Client: How does a binder cover exposed hydrophobic side chains while satisfying the lysines and arginine beside them? That is the problem at this site on a gamma carbonic anhydrase family protein.

Target: MPIVSIEVNGKVKTPKIDPTSWVSEAVTVIGDVTIGPENVLYQGVIIRGDFAKVEIGARNVFQDACIINTAEGFGTTIGDNNLIGFGAIVHGATVKNNTVIGIQSVLMITVIVENDSMVGATSFVGMGKKVPAGKKWIGRELKGENTQGKMWEAGRQSWRKMGLAMKDQKQNP

Starting binder: GVDVDAEMDKYYGADYPKSVIDSQKSPEAREELRREFVRDLLEGQDIFEELYKDSKNNPNYRKGLKDLLDLVKELRQ

In silico complex, binder last:
Amino acid sequence: MPIVSIEVNGKVKTPKIDPTSWVSEAVTVIGDVTIGPENVLYQGVIIRGDFAKVEIGARNVFQDACIINTAEGFGTTIGDNNLIGFGAIVHGATVKNNTVIGIQSVLMITVIVENDSMVGATSFVGMGKKVPAGKKWIGRELKGENTQGKMWEAGRQSWRKMGLAMKDQKQNP
Amino acid sequence: GVDVDAEMDKYYGADYPKSVIDSQKSPEAREELRREFVRDLLEGQDIFEELYKDSKNNPNYRKGLKDLLDLVKELRQ
């Protein structure tokens, strides 16, 4: 599991990961990254805090191969209880709480994804766009209400439970 | 004036093969991407301003947002 320190403006930045989070051995975390409690990071996730800070709250699920990235001057903040789907790219964006970021979707710098909203699979959310609370974004546009909240919550909990169980199995003889 | 291709390369060029691949397929695809980029910047002004107001304790972020707001101002001229 590569935890990579970098030097930024003469200061060494080392990822800080809460010990209650499960981070698969195939995850790479680079630079100025803070990861809070009870997150699960599946295989091939890459988190890069090299150009700017990445701050991750609690109880998020990062599915396989998603990329949490930054751009110079544009960090990424991910709040609590979000599902970041397989191969999704979060690039200098703000994701609040209880969201779904769909499989292979892309969030560009300055994007805001508000509470209880979702971004559909393969969507592109361009810079300066907001997905308002409780709404959904499909493809390249805002589409309406996110009516699948219970299903997404069940999915987030299922993936998180499975990841934490993997962590516990390695710790139990 | 604004060199839209240079600004687009700055903000989108590292983000992914799709935008580069699409622009290499035809001059028409490149022109459509260019128009979309400019539209997103202009329509994003309110969001950039909102984030700017909330960024006073993060000087690098504040500078990045100011650069975007300056670009929007230049594009509107």

Consultant: The starting helices set nonpolar side chains against target F74, M108 and M127, and acids against target K129, K130 and R140. All structures and binding outcomes here are computed, and only experiments could confirm them. Each step mutates the best binder so far, the parent sequence.

Client: Do Y16P, S26T and I47L hurt binding?

Consultant: No, they are predicted to help, and they carry forward. Binder L47 keeps target G128 but releases K130. Neither loop position touches the target steadily, yet binder V20 and E36 gain target F124, perhaps because proline reshapes its loop.

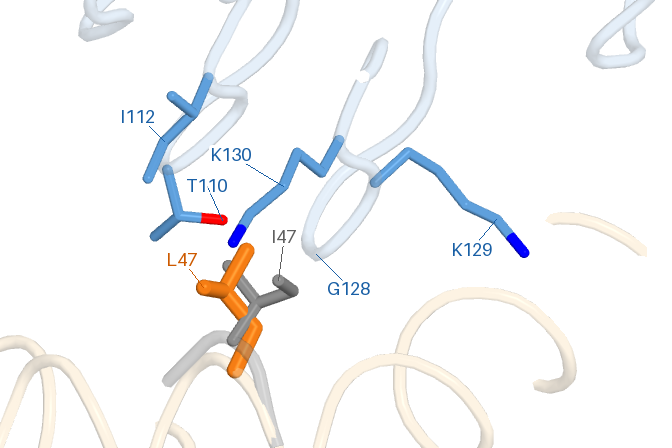
I47L beside target G128 and K130, with the old side chain gray, the new one orange and target residues blue. Only one of the repeated predictions is pictured each time, with dashes for its possible hydrogen bonds; the text counts only contacts that most of the models share.

Client: Do E36Y, L47E, Y61W and L65M strengthen binding?

Consultant: No, predicted binding gets far weaker, with no reliable placement. Losing binder E36's salt bridge to target R140 may contribute, as may putting a charge beside target G128.

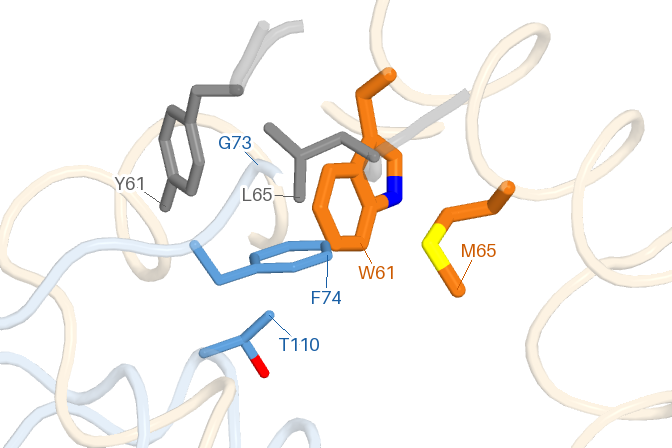
Y61W and L65M near target F74, overlaid on the parent's pose.

Client: Do Y11F, E36Q and G64H make the binder stick better?

Consultant: No, modelled binding worsens. Binder position 11 loses its backbone hydrogen bond to target H91, and neutral Q36 loses the salt bridge to target R140. Binder H64 settles against target E72, G73 and F74, apparently without compensating.

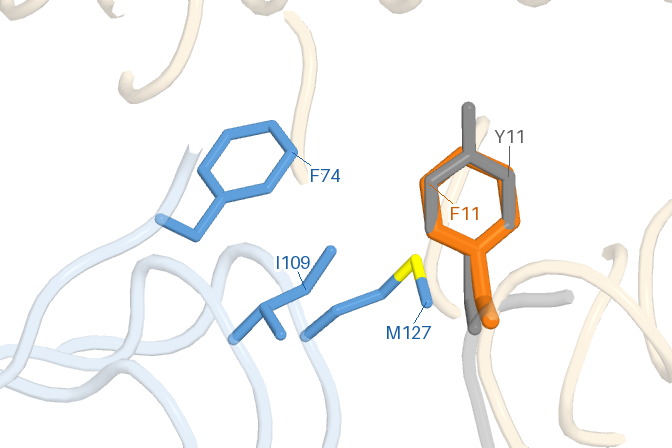
Y11F beside target I109 and M127.

Client: Does it bind better with Y11F, V20I, E43A and G64H?

Consultant: No, the prediction is far worse. Alanine cannot preserve binder E43's salt bridge to target K129, but without a trustworthy structure the cause stays uncertain.

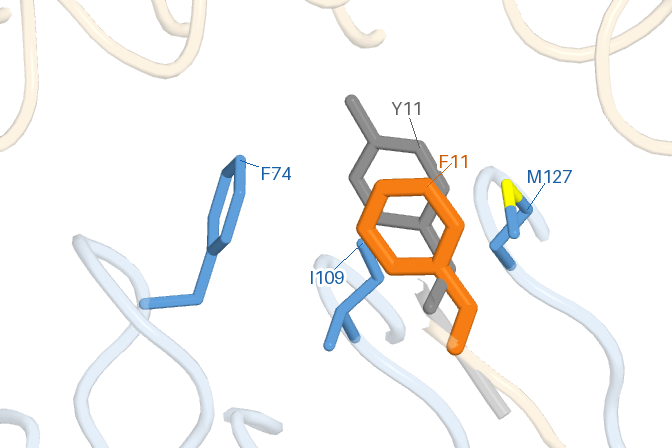
Y11F with target F74, I109 and M127.

Client: Do E36V, N60T and G64V hurt binding?

Consultant: Yes, computed binding suffers, and the pose is uncertain. Binder N60 and G64 only graze the target in the parent sequence, so I suspect removal of the acid facing target R140.

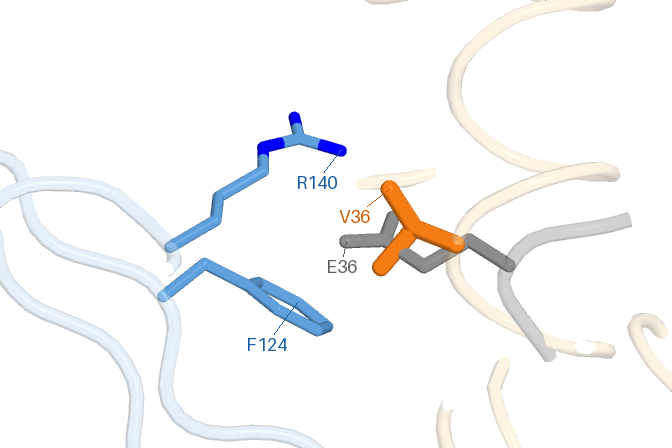
E36V near target F124 and R140.

Client: Do D15V, P17N and E36D strengthen binding?

Consultant: Yes, predicted binding strengthens greatly, and all are kept. Where binder D15 has no steady partner, V15 rests on target I89, H91 and M108, plausibly suiting that largely nonpolar patch. Binder position 17 moves from target I89 to V106, and the shorter binder D36 still pairs with target R140.

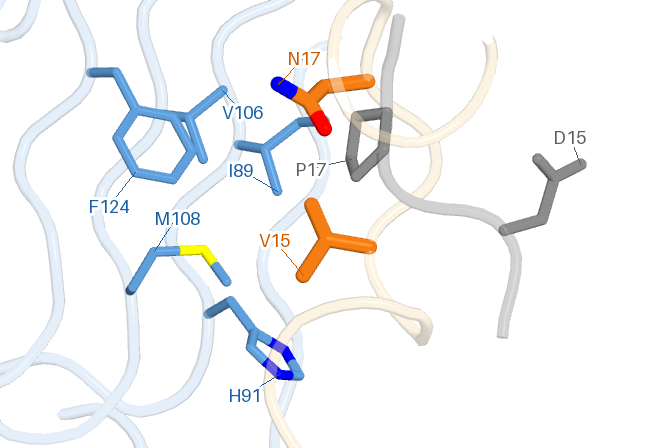
P17N and D15V beside target I89, H91, V106 and M108.

Client: Do A14P, V20I and N60A make it stick better?

Consultant: No, expected binding is much worse. The new residues make little contact, while binder Y12 loses its hydrogen bond to the target M127 backbone and binder P16 leaves target I89. The added proline may distort the loop.

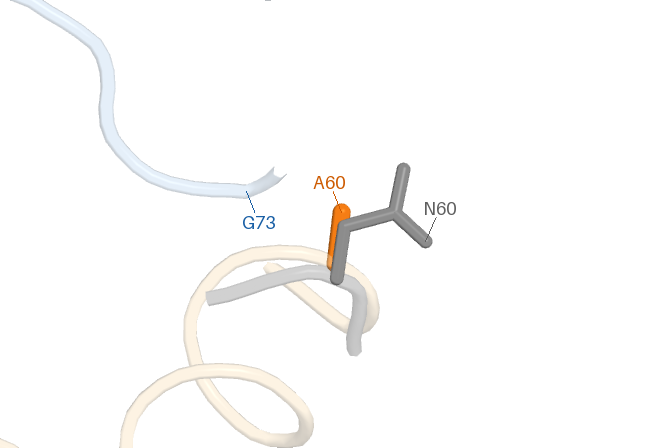
N60A near target G73.

Client: Is binding better with Y12Q, R39Y and L68R?

Consultant: No, it is predicted to be far worse, with no dependable pose. In the parent sequence, Y12 covers target M108, F124 and M127, and L68 meets target F74. Polar replacements probably suit those greasy surfaces poorly.

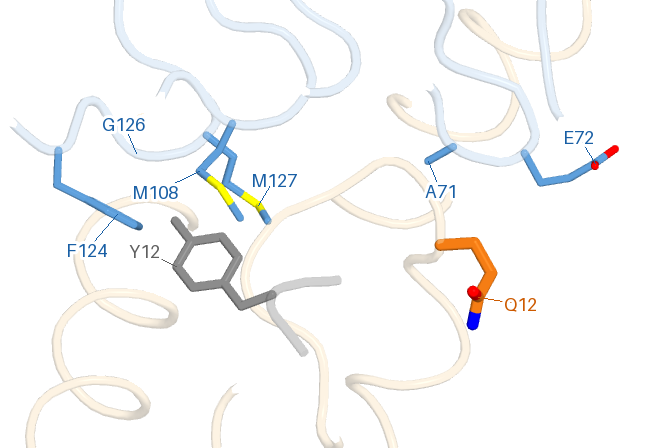
Y12Q near target M108, F124 and M127, overlaid on the parent's pose.

Client: Do V20I, A29G, E32R and N60A hurt binding?

Consultant: No, they help in the model and join the parent sequence. The larger binder I20 reaches target F124, although binder Y12 lets go of target M127. The other mutated positions make little or no contact. Since V20I and N60A also appear in the losing step with A14P, that proline becomes the likelier culprit there.

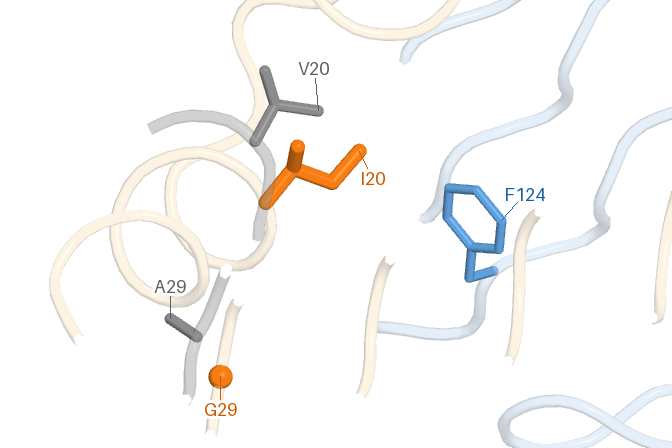
V20I and A29G, shown with target F124.

Client: Do Y12I, P16Y, N17L and D36P strengthen binding?

Consultant: No, computed binding weakens sharply. Binder I12 keeps target M108 but misses F124, while binder positions 16, 17 and 36 lose target I89, V106 and R140 respectively. Lost packing and lost charge pairing probably both matter.

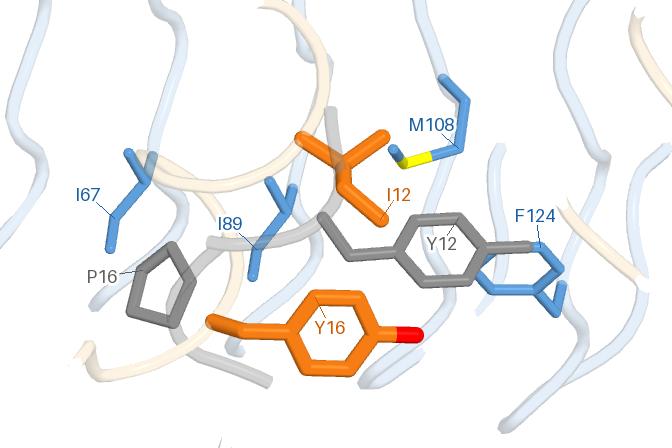
Y12I and P16Y with target I89, M108 and F124.

Client: Do F37M, F48E and L65Y make it stick better?

Consultant: No, predicted binding is far poorer, and no convincing pose emerges. The parent's F37 and F48 both lie against target M127, and its L65 against target F74. Burying glutamate in place of a ring looks costly, though this step cannot isolate it.

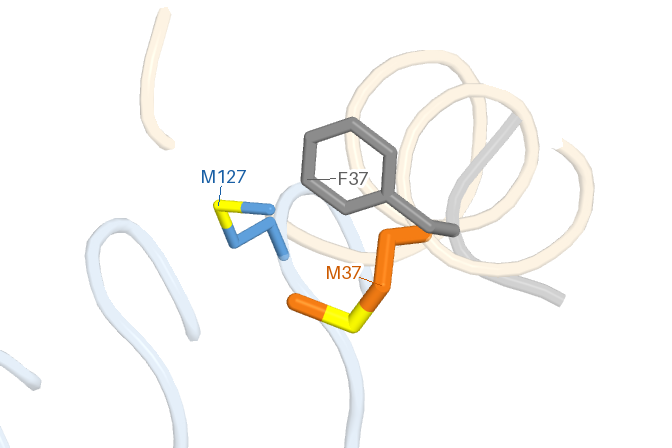
F37M beside target M127, overlaid on the parent's pose.

Client: Does it bind better with R39Y, L47A and L51R?

Consultant: No, far worse in the model. Binder R51 adds hydrogen bonds to target T94 and the T110 backbone, but A47 scarcely reaches target G128, and binder D40 loses its salt bridge to target R140. New hydrogen bonds need not repay such losses.

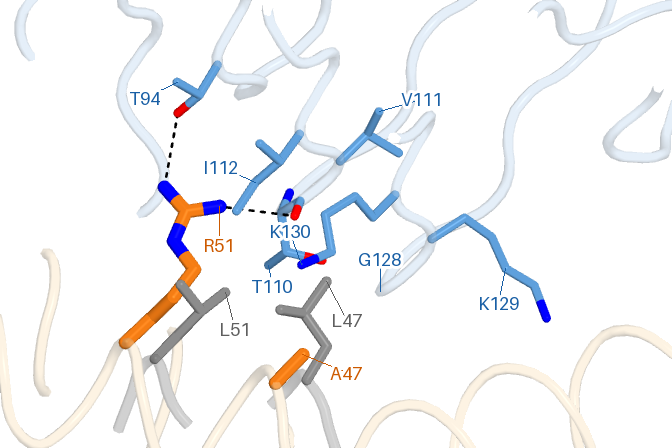
L51R and L47A near target T94, T110 and G128.

Client: Do V15R, D36Q, E43A and L47T hurt binding?

Consultant: Yes, predicted binding suffers badly. Binder R15 gives up valine's packing, and salt bridges from positions 36 and 43 to target R140 and K129 disappear. Hydrogen bonds from binder Q36 to target R140 and binder T47 to the target G128 backbone seem inadequate substitutes.

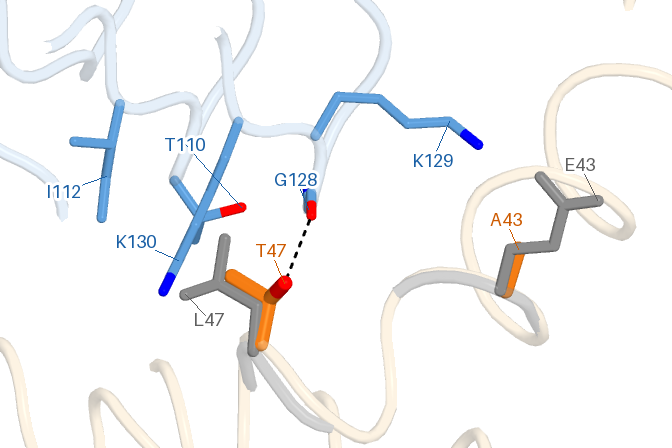
L47T and E43A near target G128 and K129.

Client: Do M8I, N17S, R39K and Y61K strengthen binding?

Consultant: Yes, modelled binding strengthens, so they carry forward, though the contacts do not explain why. Binder I8 has no steady partner, S17 loosens from target V106, and K61 leaves target F74. Binder position 39 trades one like-charged neighbour, target R140, for another, K129.

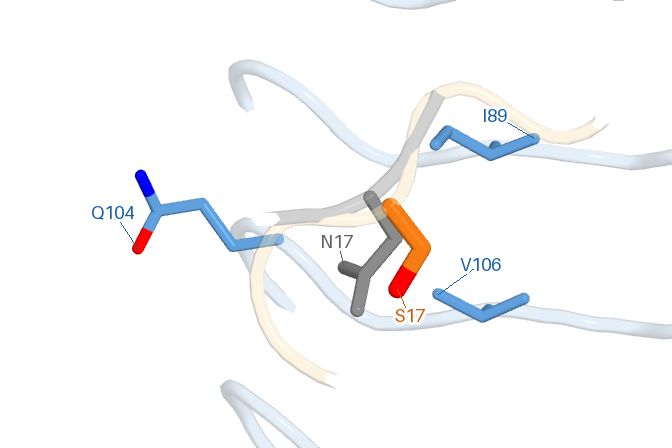
N17S beside target I89 and V106.

Client: Do V15D, S17P, K39R and K61Y make it stick better?

Consultant: No, expected binding drops steeply. Binder P17 meets target I89 and V106, and binder Y61 regains target F74, but binder D15 abandons target H91 and M108. As with arginine there, charge appears to suit this patch poorly.

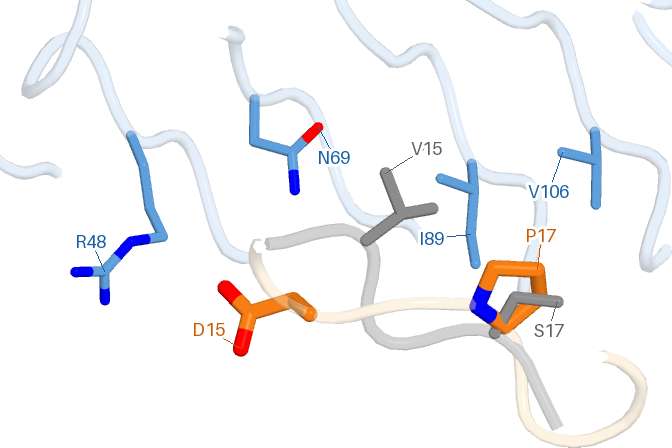
V15D and S17P near target N69, I89 and V106, with the old binder overlaid on the new pose.

Client: Is binding better with S17M, E50Y and L51N?

Consultant: No, the prediction is much worse. The binder shifts, with its M17 gaining target I89 as its P16 loses it. Binder Y50 has no steady partner, and N51 loses leucine's contact with target T110, suggesting that nonpolar bulk matters there.

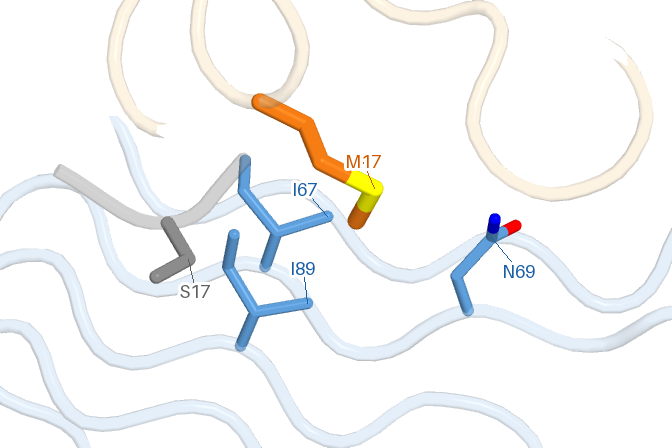
S17M near target I67, N69 and I89, with the old binder overlaid on the new pose.

Client: Which design is best overall?

Consultant: The one carrying M8I, D15V, Y16P, P17S, V20I, S26T, A29G, E32R, E36D, R39K, I47L, N60A and Y61K. It is predicted to bind far better than the start, with a confidently modelled interface.

Its sequence: GVDVDAEIDKYYGAVPSKSIIDSQKTPEGRERLRRDFVKDLLEGQDLFEELYKDSKNNPAKRKGLKDLLDLVKELRQ

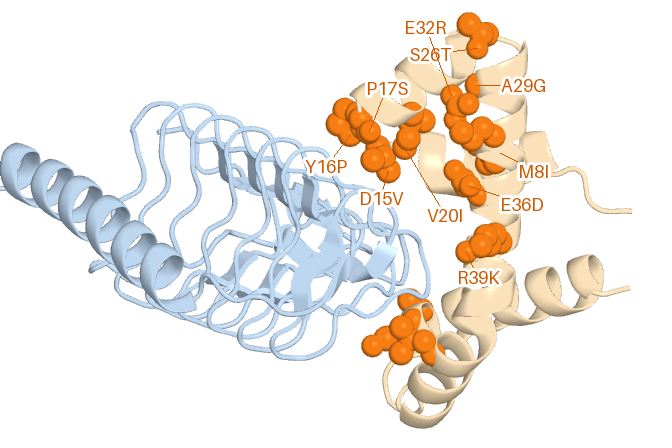
The final complex, with the target pale blue, the binder pale orange and side chains that differ from the start as orange spheres.

Client: What does this target want from a binder?

Consultant: The predictions favor broad nonpolar coverage. Binder aromatics Y11, F37 and F48 surround target M127, while binder Y12 and I20 cover target F124. In the binder's loop, V15 meets target H91 and M108, and P16 meets target I89. Binder leucines 47 and 51 lie on target G128 and T110, and leucines 65 and 68 on target F74. Alongside, binder acids D36, D40 and E43 pair with target R140 and K129.

They disfavor neutralizing those acids, putting charge at binder position 15, adding proline at 14, or making 12, 47, 48, 51 or 68 more polar. Because the mutations come in groups, each preference remains an inference.